The target is a bacterial protein containing a DUF1893 domain. Its binding site spans loops, helices and strands, with hydrophobic patches bordered by charged side chains.

Target sequence: MKEWQEKIDDLQQAGLTLQVEKAGRVIFASAEPMLKPLLLCLQRRRSDMAGATVIDKIVGRAAAYLCVEGKVAEVITPLASHGAQEVLQQAGIPLQAQRVVAQIMNRDNTGPCPMEQLAGQARSAEEFYQALSARIAVKQAQE

Starting 65-residue minibinder: SLANMTIDEILEEMDRIAERYRAYKRGDISIKEFFAAMSPSSRGAMIQLIAIERGVEPEEIRRLL

Predicted complex (target, then binder):
């Protein structure tokens, strides 16, 4: 019924994990899991990402940091973590979430996934993104 | 521990998961086959993703594994 809940339904019906929209247009979409689609969007479409709406199936602290670095206008998700709420609230970015959990990974003895652990160590969105960018640049040069 | 993975190892694991996820979504491998090689640290996140996709609780996905 709410407009943002319809965007979650649309994402699901399209079989996507991520859709980024701006001014009524889809500027990026992916069916790939994990953080890499959002990272690629930020790397390839940074200027388009600024002021966009991000609809993502799961938003943890890592995804929230990338949204802050991309200066998105809004984040919509069926599932967010407490860490995501903290990051987005601090940056003044609205978050619409169907559910909020303590951690994206359940507390079943494994703790947060490695990417969430890395995000937890970062002090800012810029620090987090630069850590990932440095490794991606090195990996590309070695190919 | 899993907390000591390098960024390179994390990125490589993400690529492996994406490849297997595509195969799973195509029906080329089962949900059990998808999770069989997955590290414990990534299982939770992927269980939550598939639970969202199916509109079920994560525990229902865990019961299939």
């Amino acid at each position: 019924m709410k407009e943002w809940q319809e965007k979650i339904d649309d994402l699901q019906q399209a079989g996507l994990t991520l859709q980024v929209e701006k001014a009524g247009r889809v500027i990026f979409a992916s069916a790939e899991p994990m953080l890499k689609p959002l990272l690629l969007c930020l790397q390839r479409r940074r200027s388009d990402m600024a002021g966009a709406t991000v609809i993502d199936k799961i938003v943890g602290r890592a995804a929230a940091y990338l949204c802050v670095e991309g200066k998105v206008a809004e984040v919509i998700t069926p599932l967010a973590s407490h860490g995501a709420q903290e990051v987005l609230q601090q940056a003044g970015i609205p978050l619409q979430a169907q559910r909020v959990v303590a951690q994206i990974m359940n507390r079943d003895n494994t703790g947060p996934c490695p990417m969430e652990q890395l995000a937890g160590q970062a002090r800012s969105a810029e620090e987090f993104y630069q850590a990932l960018s440095a490794r991606i640049a090195v990996k590309q040069a070695q190919e | 521990s899993l907390a000591n993975m390098t960024i390179d190892e994390i990125l490589e694991e993400m690529d492996r998961i994406a490849e297997r996820y595509r195969a799973y979504k195509r029906g080329d491998i089962s949900i059990k086959e998808f999770f069989a090689a997955m590290s414990p640290s990534s299982r939770g996140a992927m269980i939550q993703l598939i639970a969202i996709e199916r509109g079920v609780e994560p525990e229902e996905i865990r019961r299939l594994l």

All structures and binding effects here are computed, not measured. Each candidate mutates the parent, meaning the best binder so far, and replaces it only if predicted to be better.

## Candidate 1

Is the Ile7→Leu variant better than the parent, worse, or tied?

Prediction: Worse. In the binder's first helix, Ile7 rests against target Leu118, Ala131 and Arg135. Leucine keeps Arg135 but trades the other two for Leu132, suggesting that side-chain shape matters here.

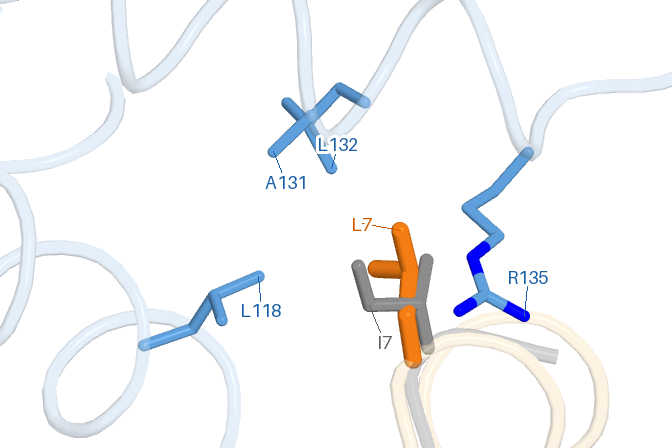
Ile7→Leu, with the old side chain gray, the new one orange, and target Leu118, Ala131, Leu132 and Arg135 blue. Each close-up shows one of several predicted models, with close polar atoms joined by dashes; some don't hold up in repeat predictions, and the text doesn't count them.

## Candidate 2

Is binding gained or reduced with Met14→Lys?

Prediction: Greatly reduced. Met14, in helix 1, nestles against target Met34, Leu35 and Lys36. With lysine, no reliable complex emerges, perhaps because a positive charge sits poorly beside target Lys36.

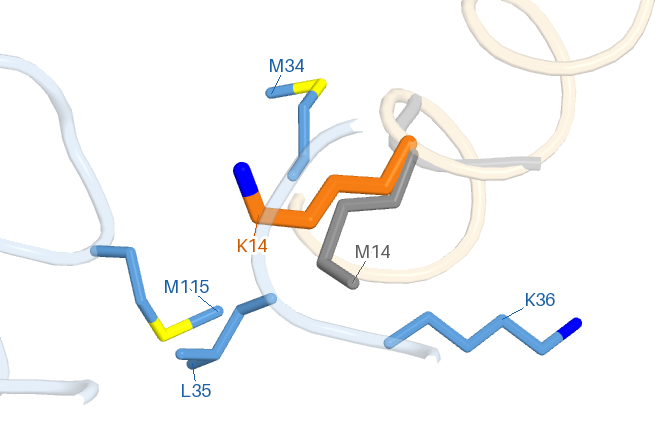
Met14→Lys with target Met34, Leu35, Lys36 and Met115.

## Candidate 3

Relative to the parent, would Arg54→Met raise or lower binding?

Prediction: Neither, most likely. Arg54, in helix 3, only grazes target Gln12, and methionine makes no lasting contact, so little seems to be at stake.

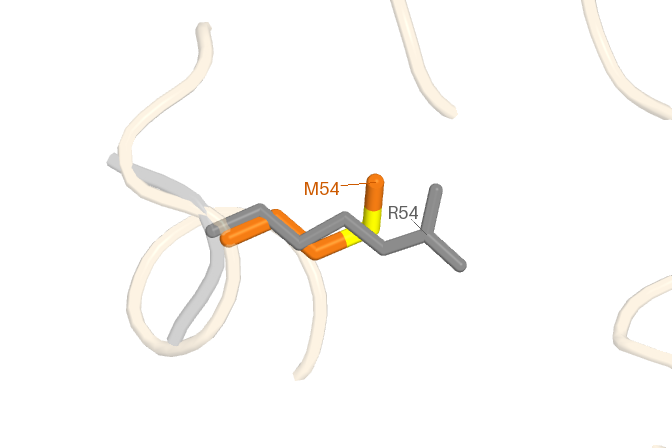
Arg54→Met, with no target residue close enough to show.

## Candidate 4

Better, worse or tie: which describes Ile17→Leu with Gly44→His?

Prediction: Far worse. Ile17 in helix 1 lies against target Met34, while Gly44 in helix 3 skims target Met105. The mutant cannot be placed reliably. Histidine may crowd a tight space, but either mutation could be responsible.

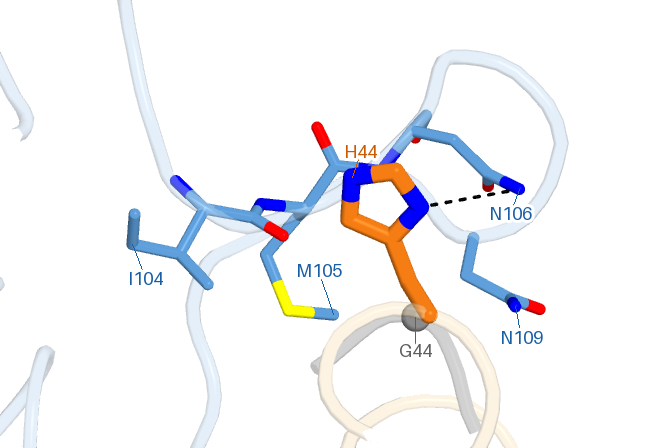
Gly44→His with target Ile104, Met105, Asn106 and Asn109.

## Candidate 5

Is binding gained or reduced with Ile7→Val plus Met14→Ile?

Prediction: Neither; it is about unchanged. Valine retains target Leu118 and Arg135 and swaps Ala131 for Leu132. Isoleucine keeps target Met34 and Lys36 but loses Leu35. Together, these hydrophobic replacements apparently preserve enough packing.

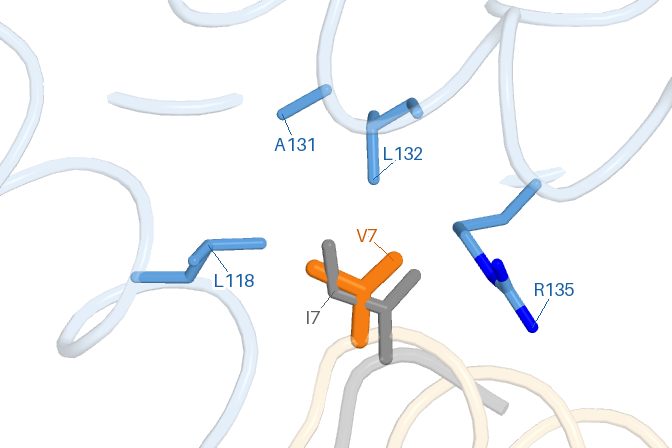
Ile7→Val with target Leu118, Ala131, Leu132 and Arg135.

## Candidate 6

Would Leu2→Asp be expected to raise or lower binding?

Prediction: It would likely do neither. Leu2, in the binder's opening loop, brushes target Pro114 and Gln117. Aspartate gives up these contacts, which seem marginal.

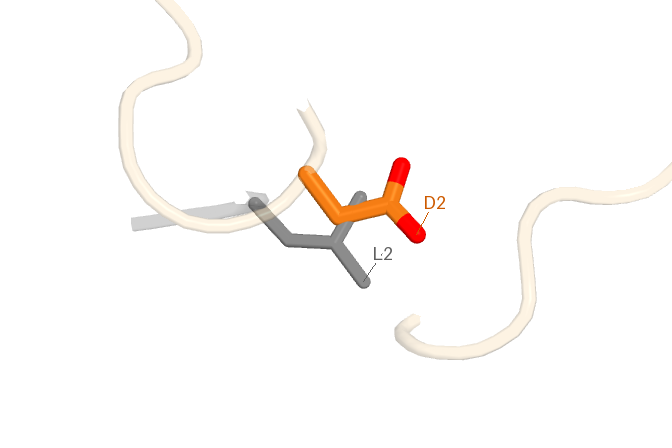
Leu2→Asp, with no target residue near enough to draw.

## Candidate 7

Does Glu53→Ser rate as better, worse or a tie?

Prediction: Tie. Glu53, in helix 3, forms a salt bridge with target Lys57 and a backbone hydrogen bond to target Gln12. Serine loses both but hydrogen-bonds to that lysine, which may compensate.

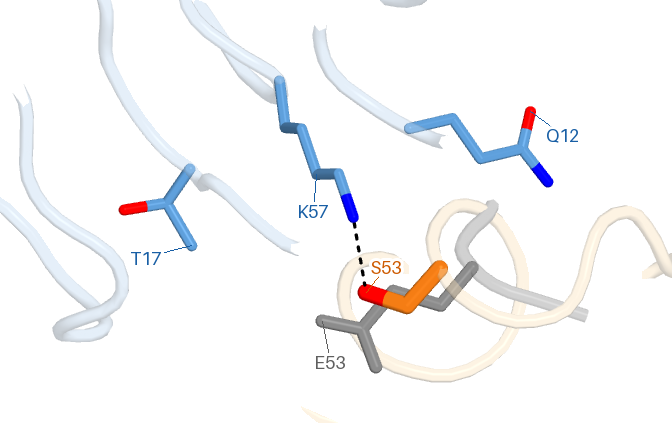
Glu53→Ser with target Gln12, Thr17 and Lys57.

## Candidate 8

With Ser42→Glu, is binding gained or reduced?

Prediction: Neither. Ser42, in helix 3, scarcely reaches target Met105, and glutamate only skims target Met34, Cys113 and Pro114. The new charge finds no salt-bridge partner.

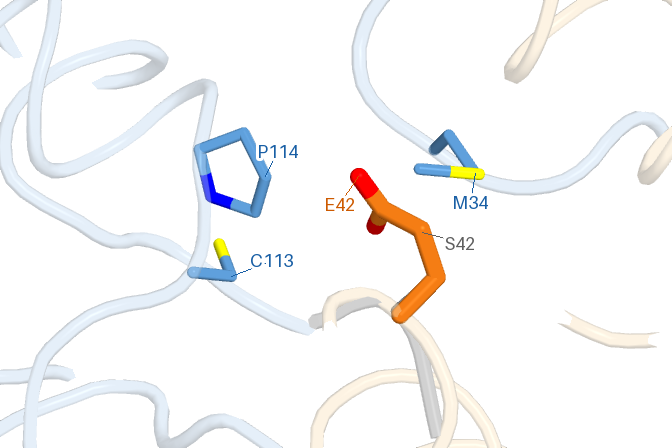
Ser42→Glu with target Met34, Cys113 and Pro114.

## Candidate 9

Would Asp8→Asn raise or lower binding relative to the parent?

Prediction: Lower it, most likely. Asp8, in helix 1, forms a salt bridge with target Arg135. Asparagine, similar in size but neutral, hardly contacts that arginine, which points to the charge as important. Binder Met5 also loses target Pro114.

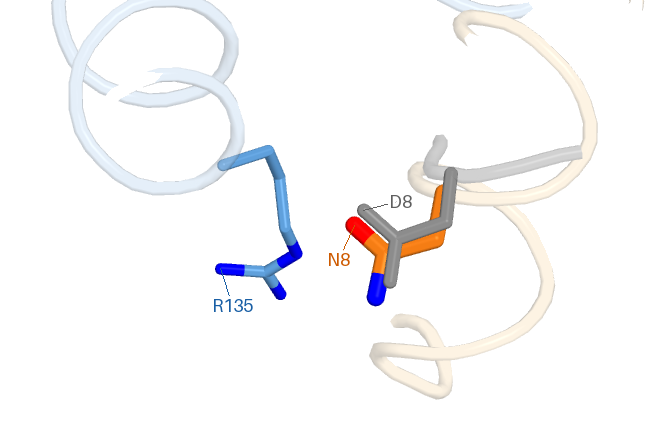
Asp8→Asn with target Arg135.

## Candidate 10

Is the Met14→Glu variant better, worse or tied?

Prediction: Better, and it becomes the parent. Glutamate keeps methionine's contact with target Met34 and replaces packing against Leu35 and Lys36 with a hydrogen bond to the Leu35 backbone. A carboxylate can accept a bond from a backbone NH, whereas lysine cannot, which may explain their opposite outcomes here.

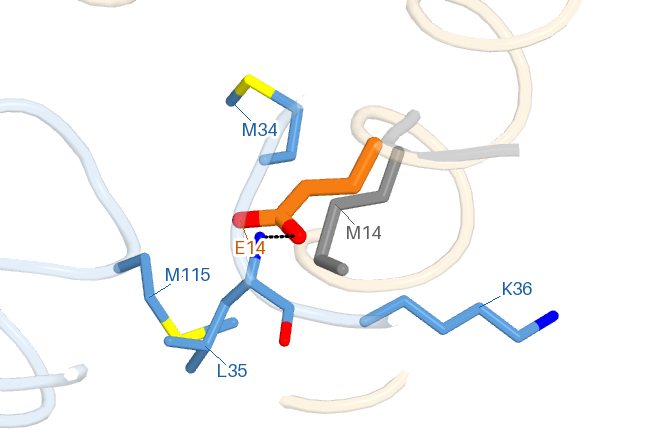
Met14→Glu with target Met34, Leu35, Lys36 and Met115.

## Candidate 11

On the Glu14 parent, is binding gained or reduced with Ile7→Leu?

Prediction: Reduced. Leucine adds target Ala131 and Leu132 to isoleucine's contacts with Leu118 and Arg135. However, binder Ile10 loses target Leu118, and binder Glu14 loses its bond to target Leu35. Accommodating leucine may disturb the rest of the helix.

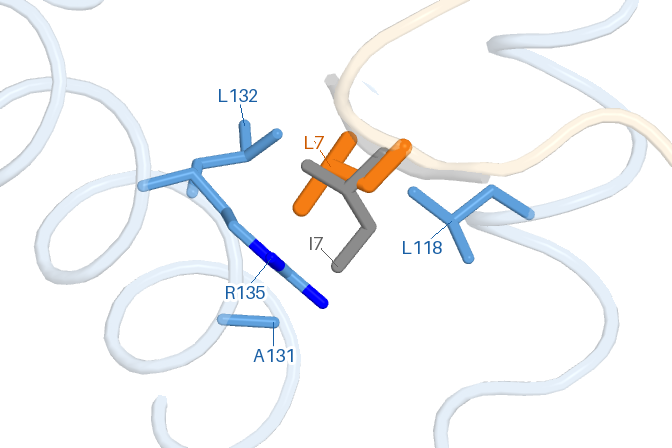
Ile7→Leu with target Leu118, Ala131, Leu132 and Arg135.

## Candidate 12

Would Ile7→Leu together with Leu11→Ala raise or lower binding?

Prediction: Lower it sharply, most likely. Leu7 keeps target Leu118 and Arg135 and adds Ala131. One helical turn along, Ala11 loses leucine's packing against target Arg135 and only grazes Ile136. Binder Asp15 also loses a salt bridge to target Lys139. Since Ile7→Leu alone costs less, shrinking position 11 probably deepens the loss.

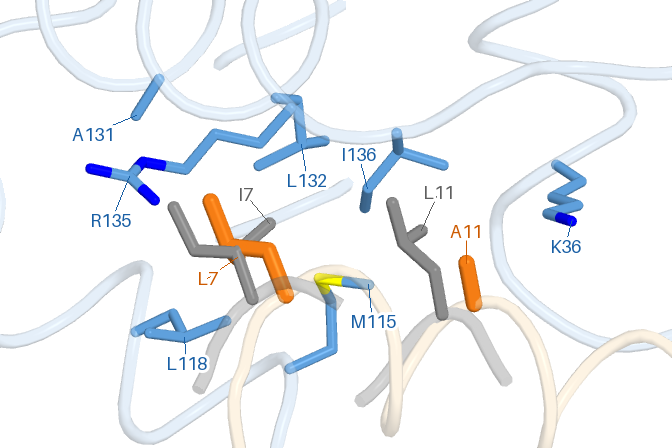
Ile7→Leu and Leu11→Ala with target residues including Leu118, Ala131, Arg135 and Ile136.

## Candidate 13

Better, worse or tie: which fits Ile10→Val?

Prediction: Tie. From helix 1, both side chains reach target Pro114, Met115 and Leu118. This hydrophobic patch appears to tolerate one carbon fewer.

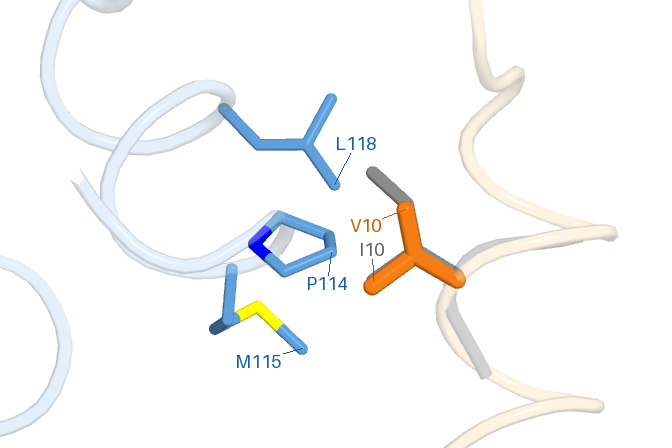
Ile10→Val with target Pro114, Met115 and Leu118.

## Candidate 14

Is binding gained or reduced with Leu2→Ile plus Leu11→Phe?

Prediction: Neither. Position 2 makes no stable contact before or after. Phenylalanine keeps leucine's contact with target Arg135 and adds Leu39, Met115, Leu132 and Ile136. The contacts do not explain why this broader packing brings no gain.

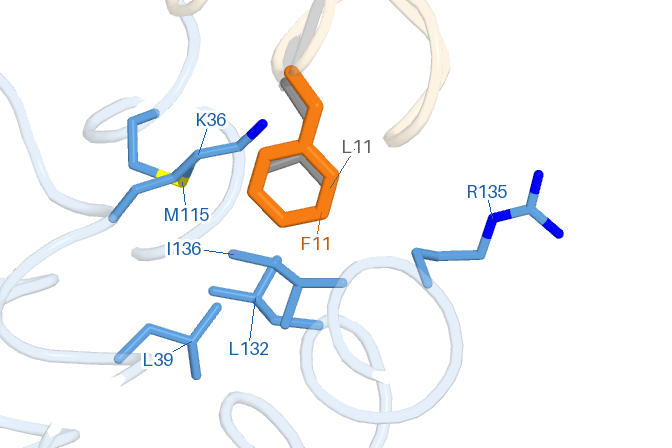
Leu11→Phe with target Lys36, Leu39, Met115, Leu132, Arg135 and Ile136.

## Candidate 15

Would Ile17→Met with Ser42→Ile be expected to raise or lower binding?

Prediction: Probably lower it. Ile17's packing against target Met34 gives way to methionine's faint contact with Pro33 and Met34. Position 42 goes from brushing target Pro114 to resting on Met34. The loss may outweigh the gain, though neither mutation is tested alone.

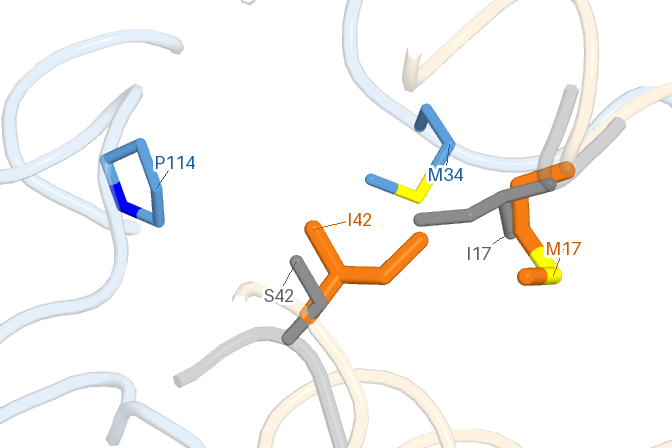
Ile17→Met and Ser42→Ile with target Met34 and Pro114.

## Candidate 16

Does Tyr21→Val come out better, worse or tied?

Prediction: Far worse. Both residues meet target Pro33 from helix 1, but aromatic rings stack well on proline, and valine's smaller surface is plausibly a poor substitute. Binder Ile52 also loses target Ile58.

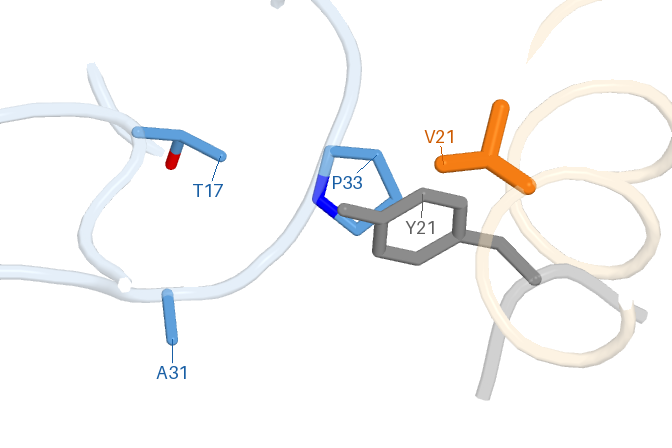
Tyr21→Val with target Thr17, Ala31 and Pro33.

## Candidate 17

With Ser42→Asn and Leu49→Phe, is binding gained or reduced?

Prediction: Gained, and both mutations carry forward. In helix 3, Phe49 keeps leucine's contacts with target Lys57 and Ile58 and adds Thr17 and Pro33. Asn42, like serine, only grazes target Pro114, now with Met34 and Cys113 too. Binder Gln48 gains hydrogen bonds to the target backbone at Gln103 and Met105. The ring may fill the site more fully, but its effect is not isolated.

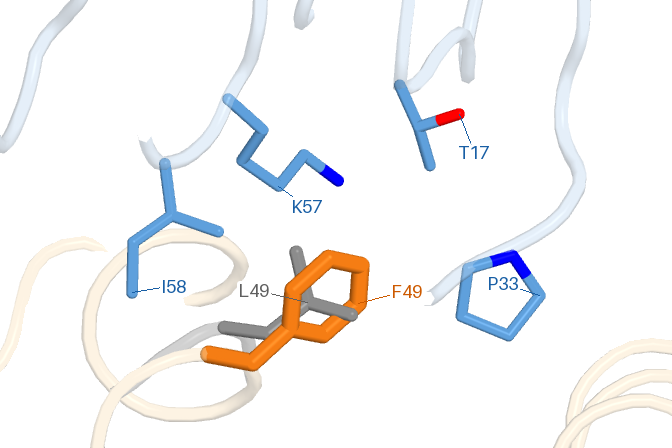
Leu49→Phe with target Thr17, Pro33, Lys57 and Ile58.

## Candidate 18

Relative to this parent, would Gln48→His raise or lower binding?

Prediction: Raise it, most likely, and the mutation is kept. In helix 3, histidine loses glutamine's bond to target Gln103, keeps the one to Met105, and settles against Leu79 and Ile104. Its polar ring may suit a spot offering both hydrophobic surface and a backbone partner. Binder Pro40 and Ile52 also gain contact with target Thr110 and Ile58, respectively.

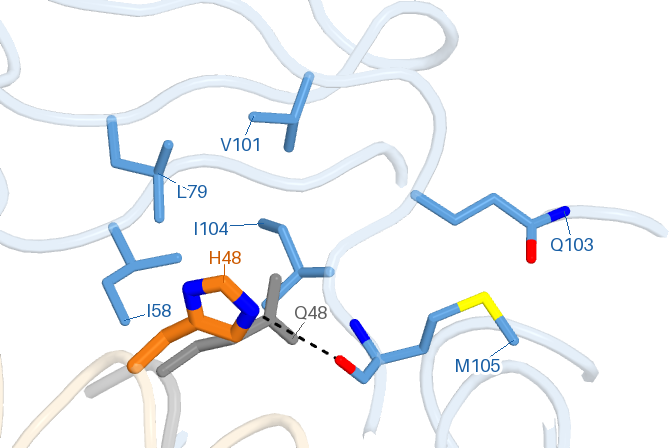
Gln48→His with target residues including Leu79, Gln103, Ile104 and Met105.

## What the predictions favor

The best design carries Met14→Glu, Ser42→Asn, Gln48→His and Leu49→Phe, and is predicted to bind far better than the starting one.

Final sequence: SLANMTIDEILEEEDRIAERYRAYKRGDISIKEFFAAMSPSNRGAMIHFIAIERGVEPEEIRRLL

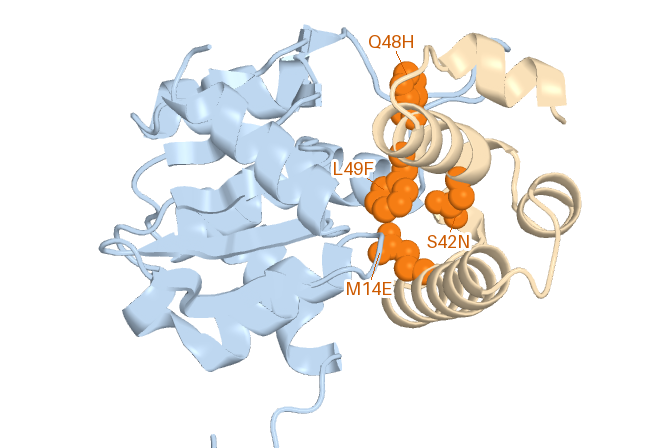
The final complex, with the target pale blue, the binder pale orange and the mutated side chains as orange spheres.

Binder helices 1 and 3 carry most of the modelled interface. Along helix 1, the predictions favor isoleucine at 7, a negative charge at 8 and a sizeable hydrophobic residue at 11, facing the target helices bearing Leu118 and Arg135. Position 10 accepts isoleucine or valine. Glutamate at 14 engages the backbone of target Leu35, while isoleucine at 17 and tyrosine at 21 cover target Met34 and Pro33.

Along helix 3, they favor histidine at 48, combining packing with a hydrogen bond, and phenylalanine at 49, tested only alongside asparagine at 42. The substitutions tried at binder positions 2, 53 and 54 make little predicted difference.

The predictions argue against leucine at 7, neutralizing 8, lysine at 14 and shrinking 21 to valine. Paired mutations also suggest avoiding alanine at 11 and, less certainly, replacing Ile17 or adding bulk at Gly44 of the binder.